Swapping residues in an antibody Fv against CyaY

The target was the iron-sulfur cluster assembly protein CyaY from Azotobacter vinelandii: MSLTEARFHELIDDLQQNVEDVFEDSDLDVDLENSAGVLSVRFENGSQLILSRQEPLRQLWLAARSGGFHFDYDEAGGRWICDASGDSLGELLARVTLEQIGEELEFPEL

The starting Fv, with heavy (HC) and light (LC) chains each numbered sequentially: VH: QVTLVESGGGVVQPGRSLRLSCAFSGFSLSTSGMGVGWIRQAPGKGLEWVAHIYWEDDKYYNPALKSRFTISRDNSKNTLYLQMNSLRAEDTAVYFCARIYYGSDFLFDYWGQGTTVTVSS VL: DIQMTQSPSFLSASVGDRVSITCKASQDIKRYVAWYQQKPGKAPKLLIYYASYLQSGVPDRFSGSGSGTDFTLTISSLQPEDFATYYCQQYYSWPYTFGQGTKLEIK

A model of the two together, with the target as the first chain:
Amino acid sequence: MSLTEARFHELIDDLQQNVEDVFEDSDLDVDLENSAGVLSVRFENGSQLILSRQEPLRQLWLAARSGGFHFDYDEAGGRWICDASGDSLGELLARVTLEQIGEELEFPEL
Amino acid sequence: QVTLVESGGGVVQPGRSLRLSCAFSGFSLSTSGMGVGWIRQAPGKGLEWVAHIYWEDDKYYNPALKSRFTISRDNSKNTLYLQMNSLRAEDTAVYFCARIYYGSDFLFDYWGQGTTVTVSS
Amino acid sequence: DIQMTQSPSFLSASVGDRVSITCKASQDIKRYVAWYQQKPGKAPKLLIYYASYLQSGVPDRFSGSGSGTDFTLTISSLQPEDFATYYCQQYYSWPYTFGQGTKLEIK
Repeated sequence: MSLTEARFHELIDDLQQNVEDVFEDSDLDVDLENSAGVLSVRFENGSQLILSRQEPLRQLWLAARSGGFHFDYDEAGGRWICDASGDSLGELLARVTLEQIGEELEFPEL
Repeated sequence: QVTLVESGGGVVQPGRSLRLSCAFSGFSLSTSGMGVGWIRQAPGKGLEWVAHIYWEDDKYYNPALKSRFTISRDNSKNTLYLQMNSLRAEDTAVYFCARIYYGSDFLFDYWGQGTTVTVSS
Repeated sequence: DIQMTQSPSFLSASVGDRVSITCKASQDIKRYVAWYQQKPGKAPKLLIYYASYLQSGVPDRFSGSGSGTDFTLTISSLQPEDFATYYCQQYYSWPYTFGQGTKLEIK
């Protein structure tokens, strides 16, 4: 069952706030910017994570050092799932953060 | 304005080495979501992805070429390199340098005009 | 490696025509297909990514469709500047590979 437009934006807003909260609660010196529905996380070493929404497909897109990842929302599991690998957004964010800055962070079910 | 300019092509004998350079401007490879890479096109043939490097110096190679080709960069000069060793006739191609950009789903959005490598005995 | 097979290899058409070029992947690649345009003596230009998204600055007469193994590039009304060679490319699994190309010529 496809998401309504309103539901999709609500879910993206929520996940972006959760991601911001994880970084805000950390000891890390990061620059967070949310503009036009795109969340950018810039680390002290100059690397970034970029979370954007693709409304026509009802997808979240994550740009990380290792590449671009595209997520569909799994209503049954309440999580965003990568269409290529089957990883959850939370698992991928933890992995790419570790790869990019060497820090182990925990993300909620996303 | 993004530009990429390749150089270092030429005619070489099989078994020799050649180093290609790509000078780029209008972006920084230190910016997250950026990369640069090499794509080649043999005469009258299609395109082949050779290698690329991301802003964190992560490198990816076409497995068929990995043993002979090395990608590297010099950020102080905004320059990308391709070291090609043990060259073979099938390496004859135009070699393009191109930018990888997250906003184009990590695909090549800007290309140089290419430099020609000819390997002939 | 994933093979990409384009059809046709050669296409002759007139200005104003609607044309379609197809690309078949040797395995399921989801939507991880890009399309490039290349004019003689020039570098390729990215047209479409993720099967159907238009790159910035690309006219909306270009469209892409498909998922899984079968993909199509469509030009709804050919313009003189559209006569070129077109390549599909998969980026589902490394190494990324291109189709052999489709040359679109004026009739």

Every structure and binding outcome here came from prediction, and none was measured.

Round 1. HC Y102->F + LC K30->R left predicted affinity as poor as before. The swaps removed a hydroxyl in CDR-H3 and kept a positive charge in CDR-L1. Neither version could be placed reliably on CyaY, so there were no contacts to compare, and the starting Fv remained the reference, the design to beat.

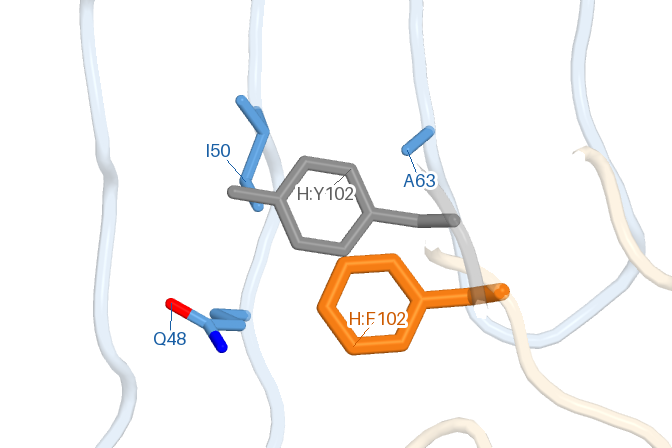
HC Y102->F near target Q48, I50 and A63, with the old side chain gray, the new one orange and target residues blue. Each close-up shows one of several predicted models, with close polar atoms joined by dashes; some don't hold up in repeat predictions, and the text doesn't count them.

Round 2. HC F106->Y + LC W94->Y + LC Y96->W came out ahead in the prediction and became the reference. A defined binding mode emerged, with HC Y106 in CDR-H3 lying against target A63, G67 and G68 and hydrogen bonding to the A64 backbone. Such small residues leave room for a flat ring to approach the main chain. The two CDR-L3 residues made no lasting contact, though they may have helped indirectly.

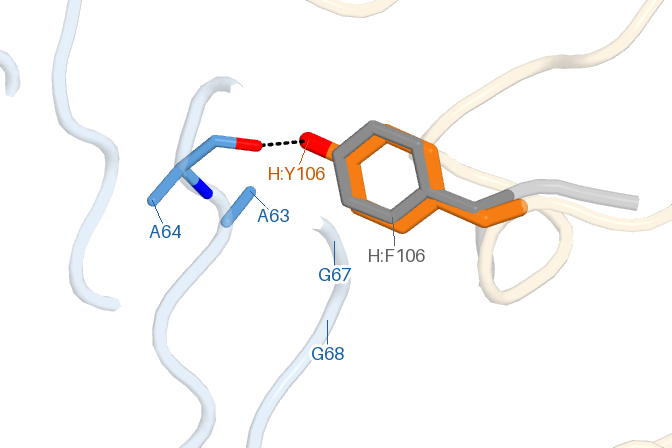
HC F106->Y with target A63, A64, G67 and G68.

Round 3. With HC T31->D + HC G103->S + HC Y106->F, predicted affinity was lower, and the set was dropped. HC positions 31 (CDR-H1) and 103 (CDR-H3) had not been engaging CyaY, while HC Y106 had bonded to the target A64 backbone. The variant had no dependable placement, so no single swap could be blamed.

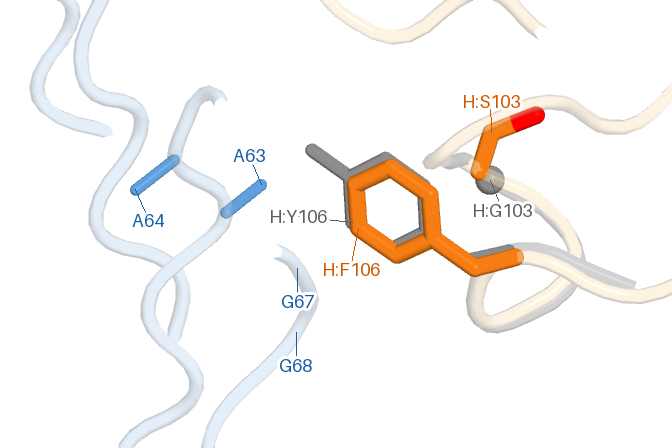
HC Y106->F + HC G103->S with target A63, A64, G67 and G68.

Round 4. HC E56->S + HC D58->Q fell far behind in the prediction. Both CDR-H2 carboxylates had formed salt bridges with R65 in a target loop, and with neutral replacements the Fv no longer docked convincingly. That suggested the arginine needed at least one acidic partner. The reference kept both.

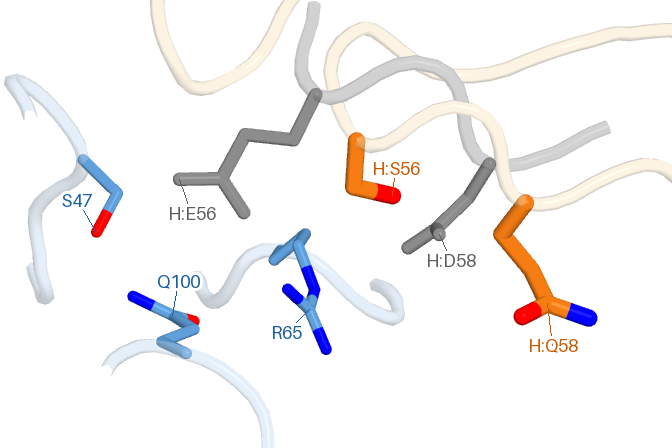
HC E56->S + HC D58->Q with target S47, R65 and Q100.

Round 5. Predicted affinity was higher for HC Y102->W + HC G103->S + HC Y106->F, which became the reference. HC Y102 had touched target I50 and A63, whereas the larger indole lay across V38, I50 and S52 on the target's sheet. HC F106 still covered target A63, G67 and G68 without the backbone bond. Elsewhere, HC S32 gained a hydrogen bond to target Q48, and HC D105 met target H70. Two of these swaps had also been in round 3, which pointed toward the tryptophan's broad nonpolar face without isolating it.

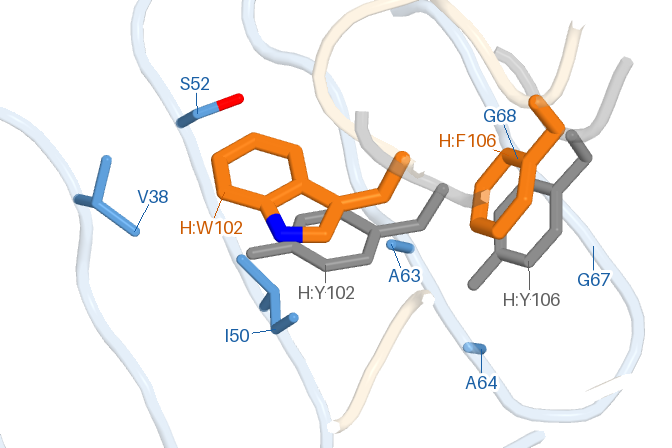
HC Y106->F + HC Y102->W with target V38, I50, S52, A63, G67 and G68.

Round 6. HC S104->N alone came out behind in the prediction and was set aside. Neither side chain at this CDR-H3 position consistently reached CyaY, so the contacts did not explain the loss.

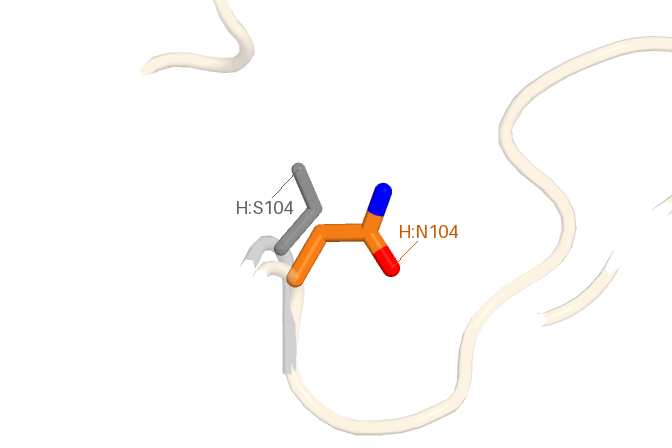
HC S104->N, with no target residue near enough to draw.

Round 7. HC W102->Y + HC F106->H + LC Y50->L + LC Y53->N gave far lower predicted affinity and was discarded. In CDR-L2, LC Y50 had rested against target L57, Q59, W61 and H70 while hydrogen bonding to Q59 and D83, and LC Y53 had covered target P56, L57 and W61. Removing those rings while shrinking two in CDR-H3 left no credible complex, probably because too much aromatic surface went at once.

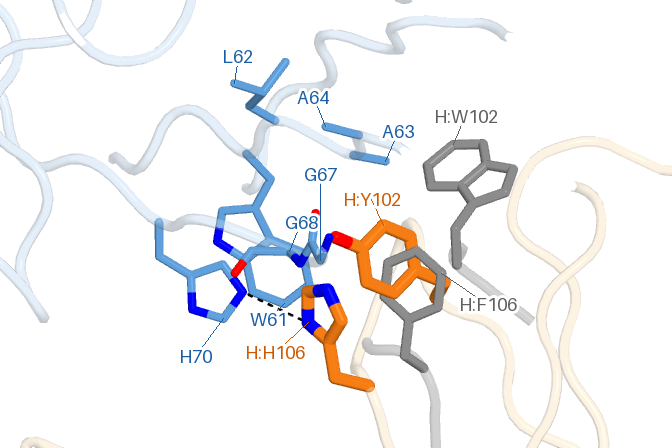
HC W102->Y + HC F106->H with target W61, A63, G67, G68 and H70.

Round 8. HC D58->K + LC Y50->Q finished far behind the reference in the prediction. Lysine put a positive charge where aspartate had paired with target R65, and glutamine offered no ring to lie against target W61 and H70. Either could have explained why the Fv lost its defined position, and neither was kept.

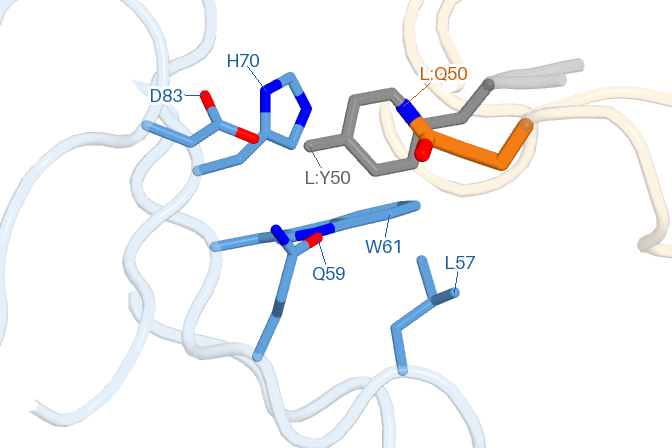
LC Y50->Q with target L57, Q59, W61, H70 and D83.

Round 9. HC G33->A + HC M34->V + HC Y101->T + HC S104->N had higher predicted affinity and took over as the reference. None of these CDR-H1 and CDR-H3 positions held a stable contact before or after. HC S32 even let go of target Q48, and HC E56 lost a hydrogen bond to target S47. The contacts did not account for the gain, though loop shape might have. The set also carried the swap that had lost alone in round 6.

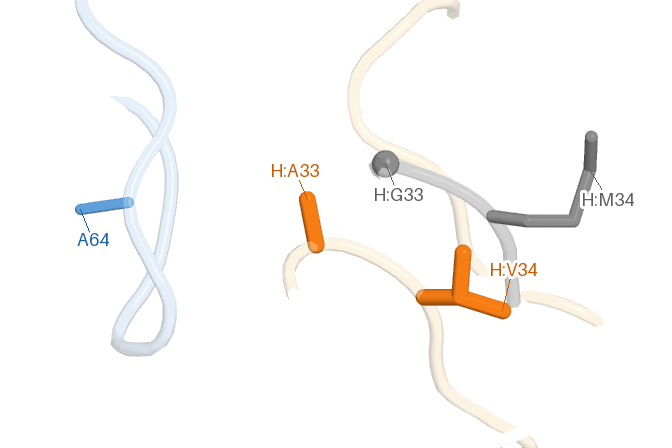
HC G33->A + HC M34->V with target A64.

Round 10. The prediction put HC T31->D + HC S103->Q + HC Y110->V + LC Y94->T ahead, and all four were carried forward. HC T31 had only grazed target G46, but the aspartate formed a salt bridge with target R42. LC Y53 also picked up target P56. The new charge pair was a plausible contributor, although the three CDR3 swaps, which made no persistent contact, could also have mattered.

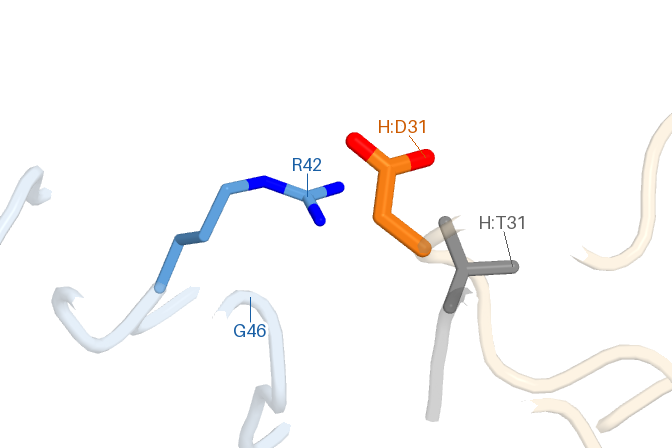
HC T31->D with target R42 and G46.

Round 11. HC D31->T + HC V110->Y + LC S93->Y lowered predicted affinity, so the reference stood. The salt bridge gave way to a threonine that merely brushed target R42 and Q48, and LC Y53 slipped off target P56. HC position 110 and LC position 93 (CDR-L3) had no regular target partner either way. Losing the charge may have been part of the cost.

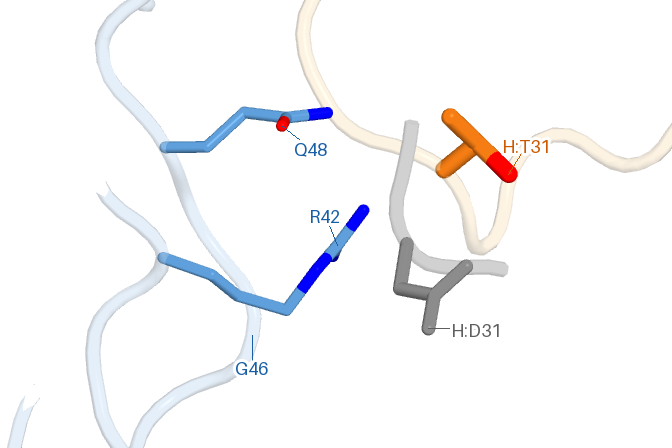
HC D31->T with target R42, G46 and Q48.

Round 12. HC A33->V came out ahead in the prediction and became the reference. Alanine had scarcely reached target Q48 and I50, while valine settled against I50 and A63. HC S32 now touched target S47 and bonded to the Q48 backbone, and HC W55 met target N45. This lone swap earned the credit, most likely because its branched side chain filled space over a nonpolar patch and helped seat its neighbors.

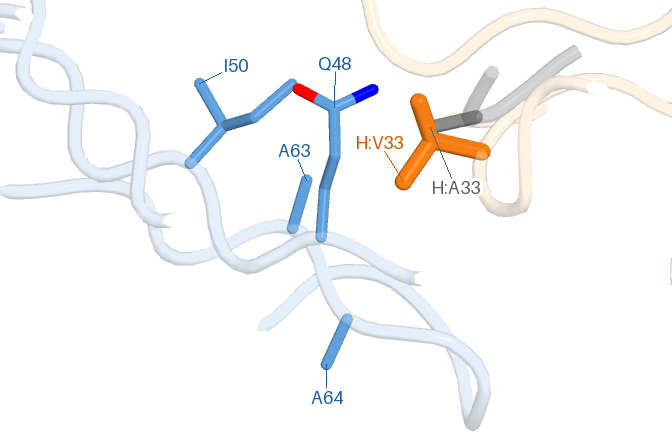
HC A33->V with target Q48, I50, A63 and A64.

Round 13. HC S32->D + LC Y92->W left predicted affinity about level and was not adopted. The CDR-H1 aspartate kept serine's contact with target S47 and its bond to the Q48 backbone, and added packing against Q48. The CDR-L3 tryptophan leaned on target A84, which tyrosine had only skimmed. Those gains were perhaps cancelled as HC V33, LC Y32 and LC Y50 lost packing against target A63, D83 and Q59, respectively.

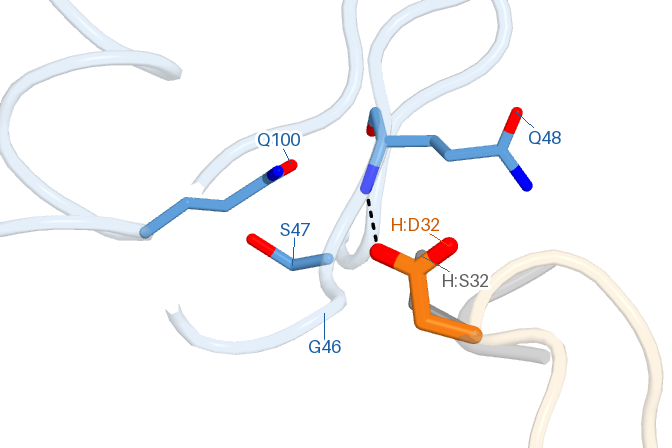
HC S32->D with target G46, S47, Q48 and Q100.

Round 14. For HC H52->V + HC W55->Y + HC V110->Y, predicted affinity was far lower, and the reference held. HC W55 in CDR-H2 had covered target N45 and S47; tyrosine instead touched target G46 and bonded to its backbone. HC D31 and HC S32 lost their hydrogen bonds to target Q48. New contacts from HC D31 to target R42 and from HC E56 to target S47 and R65 apparently did not compensate. HC positions 52 and 110 made no sustained contact but could have shared the blame.

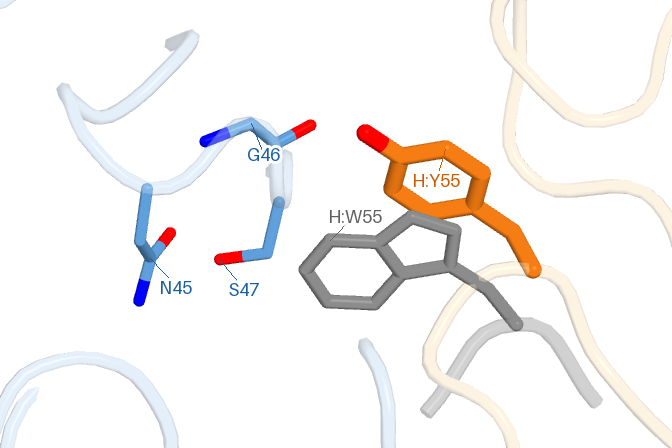
HC W55->Y with target N45, G46 and S47.

Round 15. HC D31->T + HC H52->L + HC V110->Y came out behind in the prediction and was dropped. In this reference HC D31 hydrogen bonded to target Q48, whereas threonine made only glancing contact with target R42, G46 and Q48. The other two positions stayed off the target. HC Y54 gained a bond to the target A64 backbone and contact with R65, which evidently did not offset the cost.

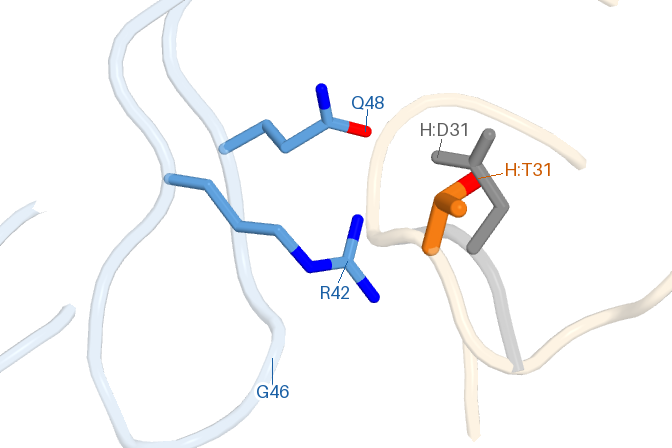
HC D31->T beside target R42, G46 and Q48.

Round 16. Predicted affinity was slightly lower with HC D31->T + HC V110->Y, leaving the reference in place. Threonine kept the hydrogen bond to target Q48 this time, and HC E56 gained packing against target R65, so the contacts did not explain the dip. Round 15 had differed only by HC H52->L and lost more, hinting that this CDR-H2 histidine supported the interface indirectly.

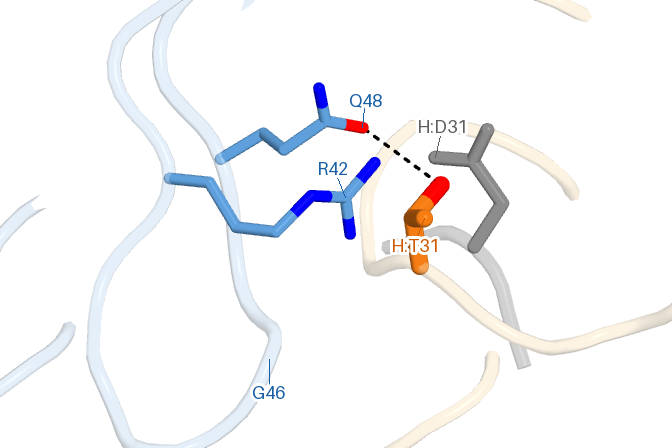
Target R42, G46 and Q48 around HC D31->T.

Round 17. LC R31->V landed far behind in the prediction and was rejected. The CDR-L1 arginine had lain against L57 in a target helix, and the shorter valine did not hold that contact. HC D105 also lost packing against target W61 and H70, and LC Y32 lost its hydrogen bond to target H70. Although HC W102 gained target S52 and LC Y53 bonded to target Q59, one swap seemed to have unsettled both chains.

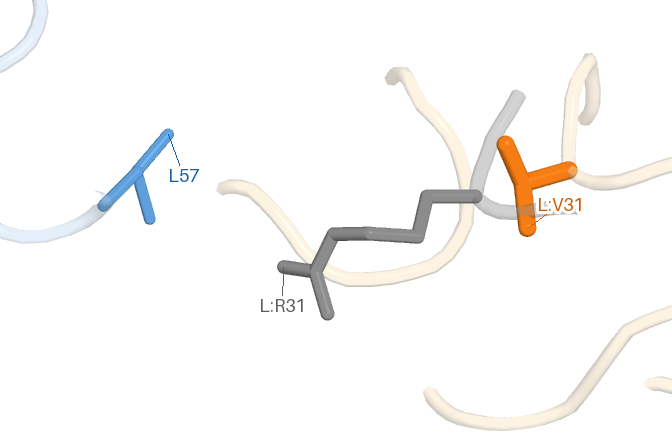
LC R31->V with target L57.

The best design overall came from round 12, with a confidently modelled interface and far higher predicted affinity than the start: VH: QVTLVESGGGVVQPGRSLRLSCAFSGFSLSDSVVGVGWIRQAPGKGLEWVAHIYWEDDKYYNPALKSRFTISRDNSKNTLYLQMNSLRAEDTAVYFCARITWQNDFLFDVWGQGTTVTVSS VL: DIQMTQSPSFLSASVGDRVSITCKASQDIKRYVAWYQQKPGKAPKLLIYYASYLQSGVPDRFSGSGSGTDFTLTISSLQPEDFATYYCQQYYSTPWTFGQGTKLEIK

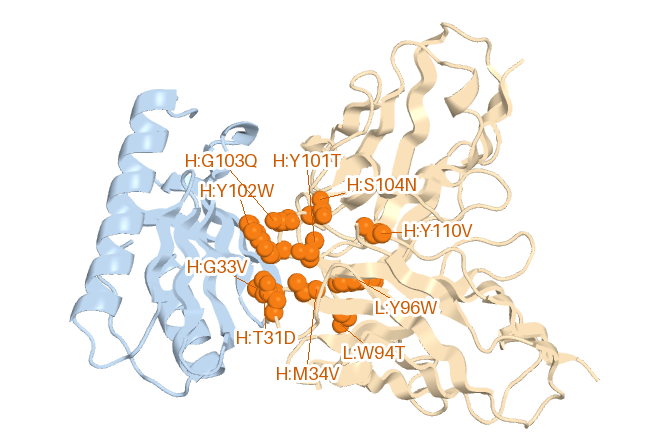
The whole final complex, with CyaY pale blue, the Fv pale orange and side chains that differ from the start as orange spheres.

The predictions favored nonpolar cover for CyaY's sheet: valine at HC 33 and tryptophan at HC 102 over target I50 and A63, and a phenyl ring at HC 106 over target A63, G67 and G68. They also favored tyrosines at LC 50 and LC 53 around target L57 and W61, with a long arginine at LC 31 reaching L57. Around these sat an acid at HC 58 for target R65, tryptophan at HC 55 on target N45 and S47, small hydrogen-bonding residues at HC 31 and HC 32 for target Q48, and HC D105 and LC Y32 bonding to target H70, though those last two were never varied.

The predictions went against valine at LC 31 and against sets that neutralized or reversed the CDR-H2 charge, stripped the CDR-L2 rings, or replaced HC H52, with or without HC W55. Extra contacts alone did not reliably raise predicted affinity, particularly when established ones were lost in exchange.